Side-chain choices for a minibinder against a ModE-family regulator

The target is a putative ModE-family transcriptional regulator from Anaerococcus: MKKYKAKIKLVIKSDRTNFYGPGINELLLLIDEYQSTKEAAGAMGLSYSKALKIIKRCERELGFDIIKSQRGGADGGKSILTDEGRKIMTAYKDFNNEVNEDLEEKFNKYFSFLDKN

The starting binder has 74 residues: SAEERLQEAREHALRVFQRLYREDRERRGGRDDDEDLDENGAPRFATEADARAYFRARRRLRRALAEYEAAEAQ

The predicted pose of the binder on its target:
Amino acid sequence: MKKYKAKIKLVIKSDRTNFYGPGINELLLLIDEYQSTKEAAGAMGLSYSKALKIIKRCERELGFDIIKSQRGGADGGKSILTDEGRKIMTAYKDFNNEVNEDLEEKFNKYFSFLDKN
Amino acid sequence: SAEERLQEAREHALRVFQRLYREDRERRGGRDDDEDLDENGAPRFATEADARAYFRARRRLRRALAEYEAAEAQ
Repeated sequence: MKKYKAKIKLVIKSDRTNFYGPGINELLLLIDEYQSTKEAAGAMGLSYSKALKIIKRCERELGFDIIKSQRGGADGGKSILTDEGRKIMTAYKDFNNEVNEDLEEKFNKYFSFLDKN
Repeated sequence: SAEERLQEAREHALRVFQRLYREDRERRGGRDDDEDLDENGAPRFATEADARAYFRARRRLRRALAEYEAAEAQ
């Protein structure tokens, strides 16, 4: 392949707002790996307060928590995914992968004439 | 120790991620992070080597966390 590919960004919305897409999914993945919202946000170049707002918007639209925090002593705070948050993150990954596979197939179906040269 | 390996993996990953996200942001003209988060996940890598560094750092971090949690369970 190839010279050309199609690209989309998969975003989930409610009637009110977009609330889950590639960026929020990555933030959750990094929170899971760092066990810290602050460090995950820092790794992505987001302020901690911005990360919290984005998570709360997502939780509001879903109707359940996706992150839970634990306070620690010398360790500082600890953030982990809820069971529901992990399910959403996994589902989005699988959904996005399947959509992109279908996108590639359909792009080739409709635009293969671009590859003849 | 597992704890030490986890800390080292976190520090390494932080350096790699901060560089790659910063460079991606700079290539895009430094747009508002709120808009970027809704539309962009992992950084768009300028080179294959950057992509490998990103995913290697993530794998190392996941492995170290798993080892640490296993040690804590004993």

The site is largely helical. Binder helix 1 lies against target Tyr34, Ala43 and Met44, helix 2 reaches target Gly23, Lys50 and Arg57, and helix 3 meets target Glu26 and Glu33. Every structure and binding effect described here is predicted by computation, not measured. Each trial makes substitutions in the best binder so far, called the reference, and is compared with it.

What does Y21L do in helix 1, where Tyr21 hydrogen-bonds to target Glu26 and rests against Ala43 and Met44? It gives a predicted loss. The variant cannot be placed reliably, so any explanation is tentative, but leucine lacks both tyrosine's reach and its hydroxyl.

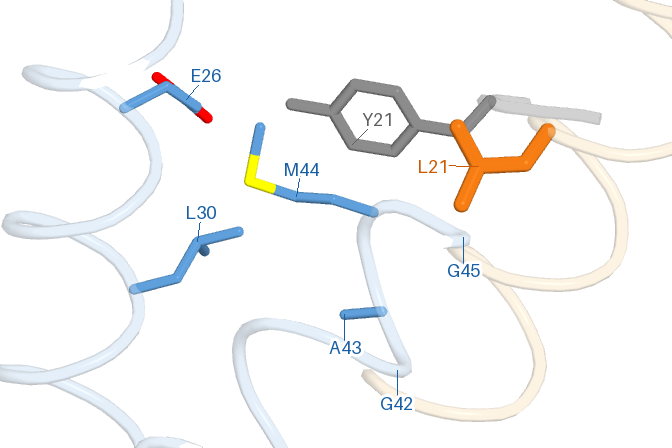
Y21L laid onto the earlier pose near target Glu26 and Met44, with the old side chain gray, the new one orange and target residues blue. These views use one predicted model apiece and draw its polar contacts as dashes; the description keeps to bonds found in a majority of the models.

In helix 2, Asp38 forms a salt bridge with target Arg57, so how does D38I fare? The predicted gain is large, and this variant becomes the reference. Ile38 nestles against target Val11, Asn18, Tyr20 and Ile24, and its backbone hydrogen-bonds to that of Gly23. Covering this mostly nonpolar patch is probably worth more than the charge pair.

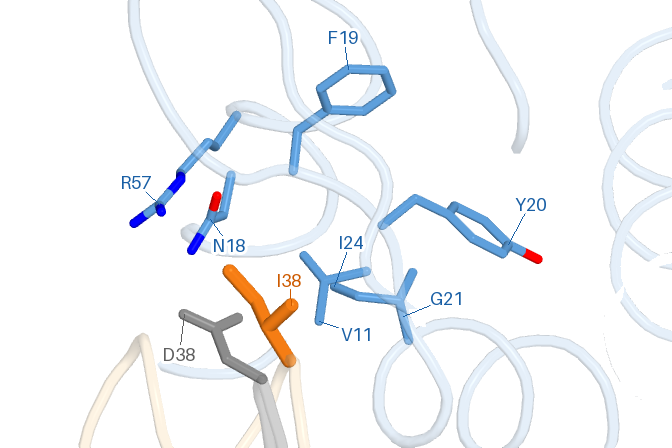
D38I among target Val11, Tyr20, Ile24 and Arg57.

What if I38G changes that same residue while A42R replaces a loop alanine that grazes target Glu26? Together they bring a predicted loss. Arg42 pairs with target Glu26, but Gly38 makes only faint contact, and binder Tyr21 loses its hydrogen bond. The missing isoleucine packing is a plausible cause, though this trial cannot separate the substitutions.

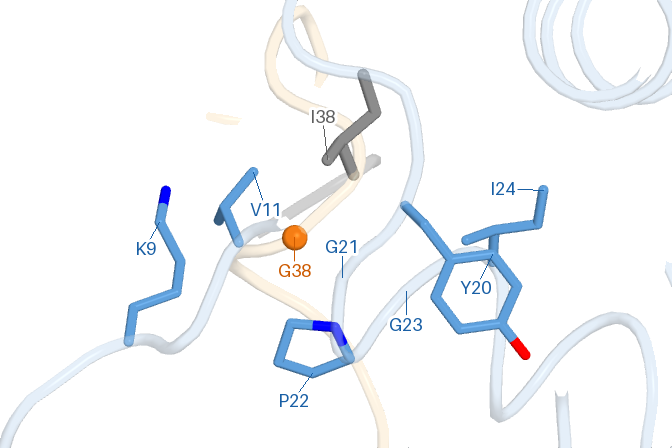
I38G near target Val11, Tyr20 and Ile24.

How does R10M affect helix 1, where Arg10 lies against target Tyr34 and hydrogen-bonds to its backbone? A large predicted loss follows. Met10 keeps the packing and a bond made through its own backbone, but its side chain cannot donate a hydrogen bond, which suggests that a polar tip matters here.

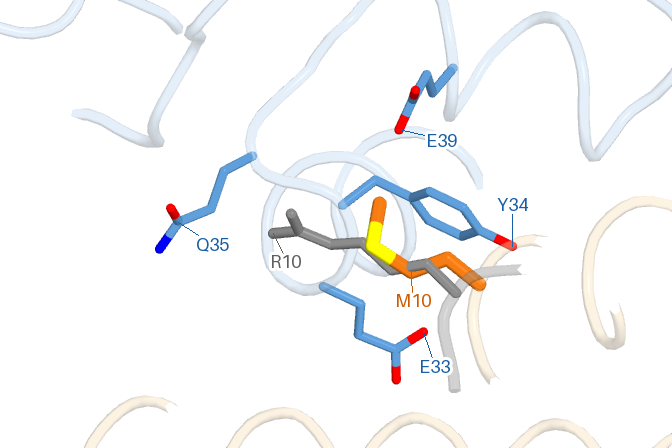
R10M beside target Tyr34 and Gln35.

One turn along, Ala13 only brushes target Tyr34, so what comes of A13S? The result is a predicted gain, and Ser13 joins the reference. Its hydroxyl hydrogen-bonds to target Tyr34, probably securing the contact with little added bulk.

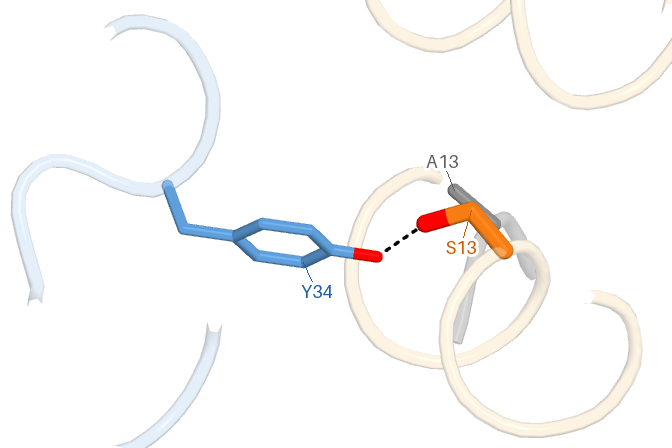
A13S beside target Tyr34.

What happens when R10K and L37F come together? Arg10 now hydrogen-bonds to target Glu33, Tyr34 and Gln35, while Leu37 in helix 2 touches target Leu46, Lys50 and Ile54. Predicted binding is about level, and the reference stays. Lys10 forms a salt bridge with target Glu39, and Phe37 reaches target Ile24, Leu27 and Met44. The substitutions may each be neutral or may cancel.

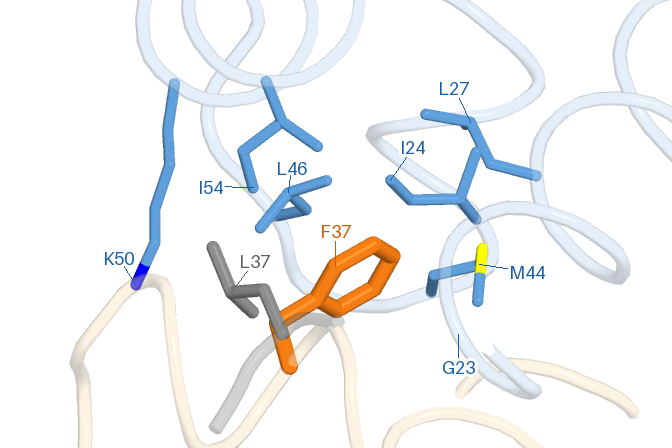
L37F among target Ile24, Leu27, Met44 and Leu46.

Do E39W and L65N help, given that Glu39 in helix 2 skims target Lys9 and Val11, and Leu65 in helix 3 leans on target Glu33? The pair yields a predicted loss. Trp39 settles against target Lys9 and Val11, and Asn65 bonds to the backbone of target Glu33. However, binder Arg10 loses hydrogen bonds and binder Arg62 its salt bridge, which may outweigh the additions.

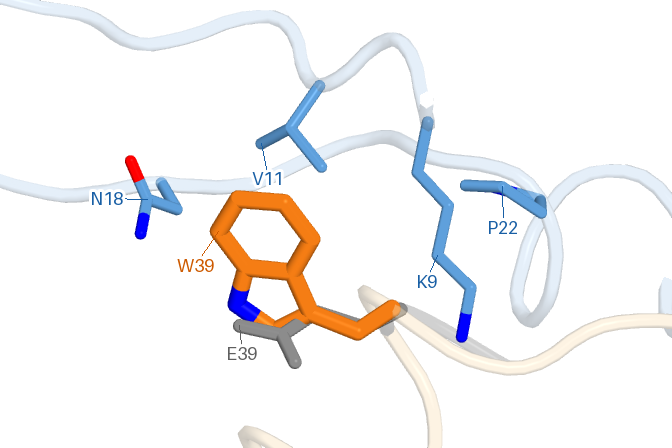
E39W beside target Lys9 and Val11.

What does A42R do alone, at the loop alanine bordering target Glu26? The prediction hardly moves, and the substitution is not kept. Arg42 also makes only glancing contact with target Glu26, so a nearby opposite charge does not guarantee a salt bridge.

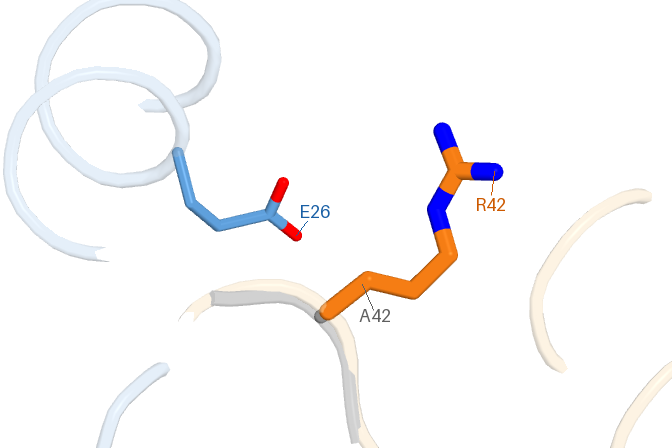
A42R near target Glu26.

Does Y21K suit the place where Tyr21 bonds to target Glu26 and presses against Glu26 and Met44? It causes a large predicted loss. Lys21 still touches target Met44 but forms no salt bridge with Glu26. The rigid ring probably positions a hydrogen-bond donor in a way the flexible chain does not.

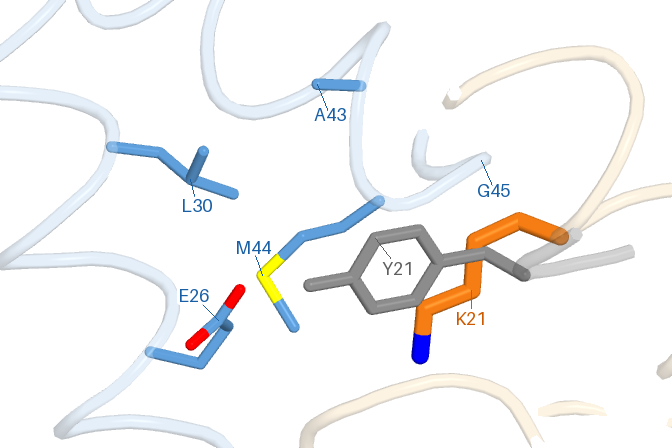
Y21K near target Glu26 and Met44.

What follows from L14Y in helix 1, where Leu14 sits against target Ala43? There is no clear predicted change, so leucine stays. Tyr14 extends the contact to target Glu39 and Gly42, but this extra surface apparently adds little.

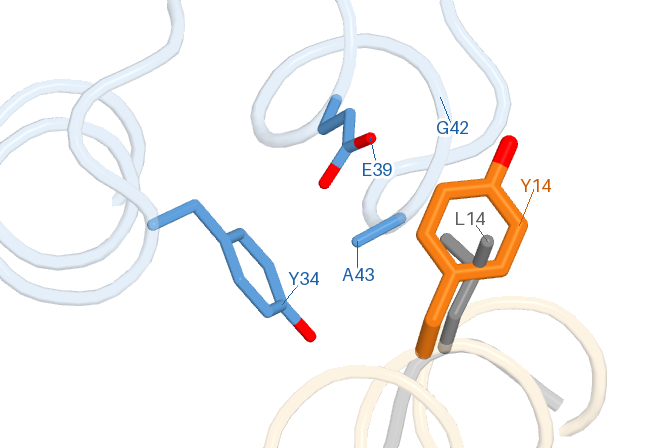
L14Y beside target Glu39, Gly42 and Ala43.

How does I38N fare, with Ile38 now tucked against target Phe19, Tyr20 and Ile24? The predicted loss is large. Asn38 meets the patch only loosely and lacks the backbone bond to target Gly23. Since the residues are similar in size, isoleucine's nonpolar character and shape are probably what count.

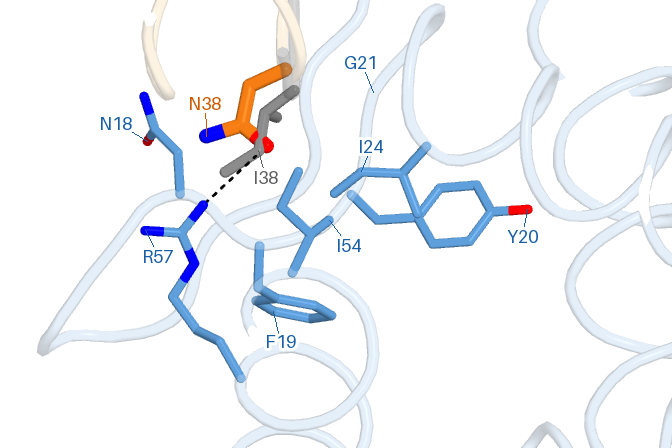
I38N near target Phe19, Tyr20 and Ile24.

Glu35 in helix 2 hydrogen-bonds to target Asn18 and pairs with Arg57, so what does E35Y bring? A predicted loss results. Tyr35 finds no lasting partner, and binder Asp34 loses packing against target Lys53 and Ile54. An acid seems better matched to this basic edge of the site.

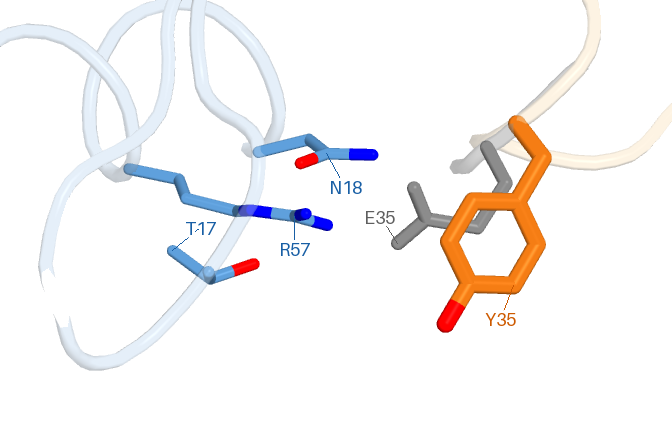
E35Y near target Asn18 and Arg57.

What about I38G with N40S, replacing the isoleucine on the nonpolar patch and a loop asparagine bonded to target Lys9? This combination produces a large predicted loss. Gly38 has no stable contact, and Ser40 merely brushes target Pro22. Lost packing would fit the other position 38 variants, but the share due to N40S is unknown.

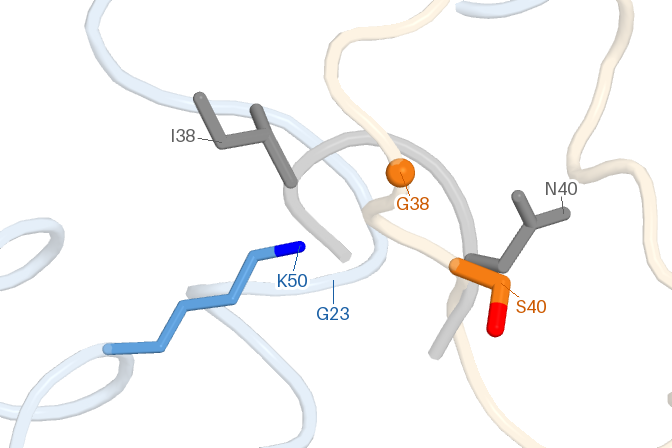
I38G and N40S near target Gly23 and Lys50, with the old binder laid onto the new pose.

How do R10K and A42R behave together, with Arg10 bonded to target Glu33, Tyr34 and Gln35, and Ala42 just reaching target Glu26? They give a predicted gain, and both enter the reference. Lys10 keeps a bond to the backbone of target Tyr34 and adds a salt bridge to Glu39, while Arg42 pairs with target Glu26. Because A42R alone is neutral, lysine appears to contribute, though it may need Arg42 to do so.

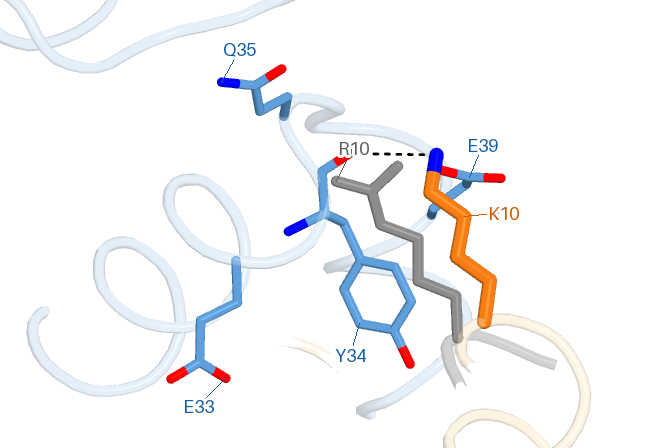
R10K beside target Tyr34 and Glu39.

Does R62K matter in helix 3, where Arg62 lies against target Glu33 in a salt bridge? Predicted binding is essentially unchanged, and arginine stays. Lys62 keeps the packing without the bridge, which may be dispensable because binder Arg58 also pairs with that glutamate.

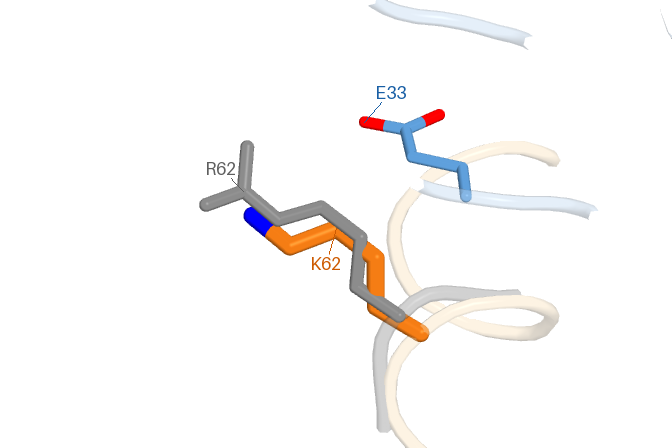
R62K beside target Glu33.

What is the effect of L65T, where Leu65 now touches target Glu33 and Gln35? The prediction is a near tie, leaving the reference in place. Thr65 still meets target Gln35 and hydrogen-bonds to the backbone of Glu33, perhaps an even exchange for the packing it gives up.

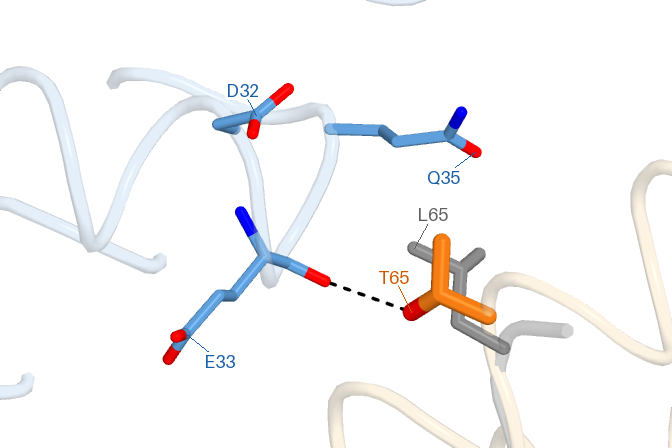
L65T beside target Glu33 and Gln35.

What comes of Y21R with G41P? Tyr21 engages target Glu26, Leu30 and Met44, while Gly41 in the binder's loop skirts target Pro22, Gly23 and Glu26. The outcome is a large predicted loss. Pro41 fits more closely against those neighbours, but Arg21 turns toward target Gly45, Leu46 and the Met44 backbone. The binder shifts, and its Lys10 and Ser13 lose their bonds to target Tyr34. Displacement of helix 1 is a likely cause, and either substitution could contribute.

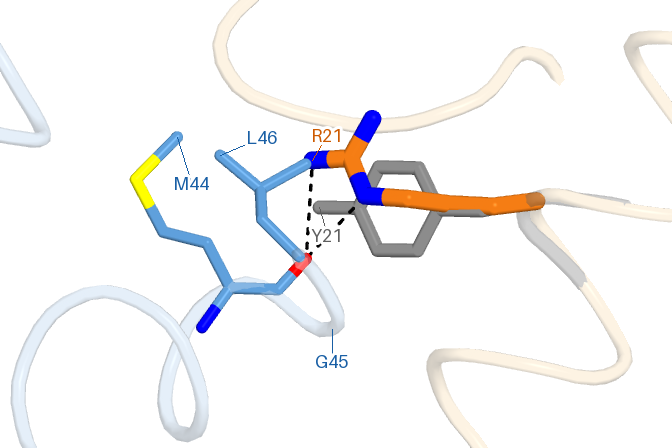
Y21R near target Met44, Gly45 and Leu46, with the old binder laid onto the new pose.

With Lys10 and Arg42 in the reference, how does Y21K fare at the tyrosine touching target Glu26, Leu30 and Met44? Again there is a large predicted loss. Lys21 retains only the contact with target Met44, suggesting that the new salt bridges cannot stand in for the ring and its hydroxyl.

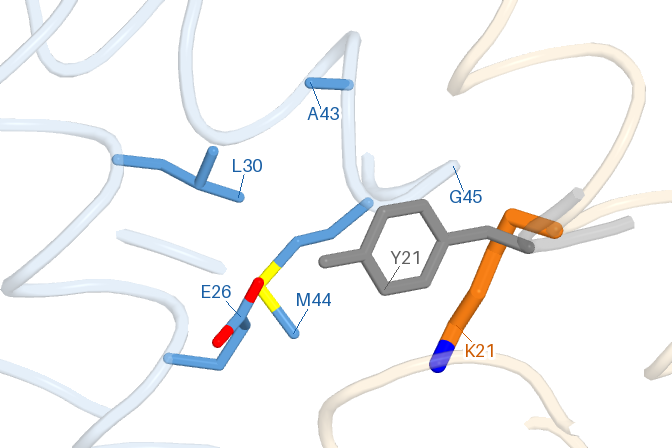
Y21K near target Glu26, Leu30 and Met44.

The best design carries R10K, A13S, D38I and A42R, and shows a large predicted gain over the start with a confidently modelled interface: SAEERLQEAKEHSLRVFQRLYREDRERRGGRDDDEDLIENGRPRFATEADARAYFRARRRLRRALAEYEAAEAQ

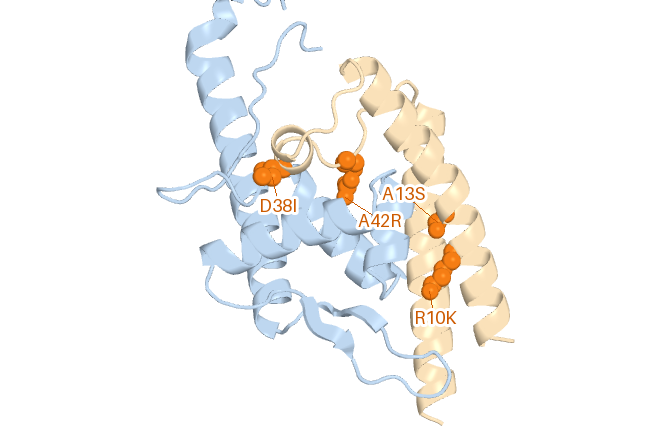
The final complex, with the target pale blue, the binder pale orange and the side chains that differ from the start as orange spheres.

The predictions favor a binder anchored by Tyr21 and Ile38. Position 21 does best with tyrosine, which covers target Leu30 and Met44 while bonding to Glu26. Position 38 calls for a branched nonpolar side chain against target Val11, Tyr20 and Ile24. Around target Tyr34, the preference is for a small hydroxyl at binder position 13 and a positive hydrogen-bond donor at 10, with lysine doing best when accompanied by Arg42. An acid at binder position 35 suits target Arg57.

Binder positions 14, 62 and 65 tolerate the single substitutions tried, without benefit. The predictions argue against leucine or lysine at 21, polar residues and probably glycine at 38, methionine at 10 and tyrosine at 35. Added aromatic bulk brings no predicted gain in these variants, even where it touches more of the target.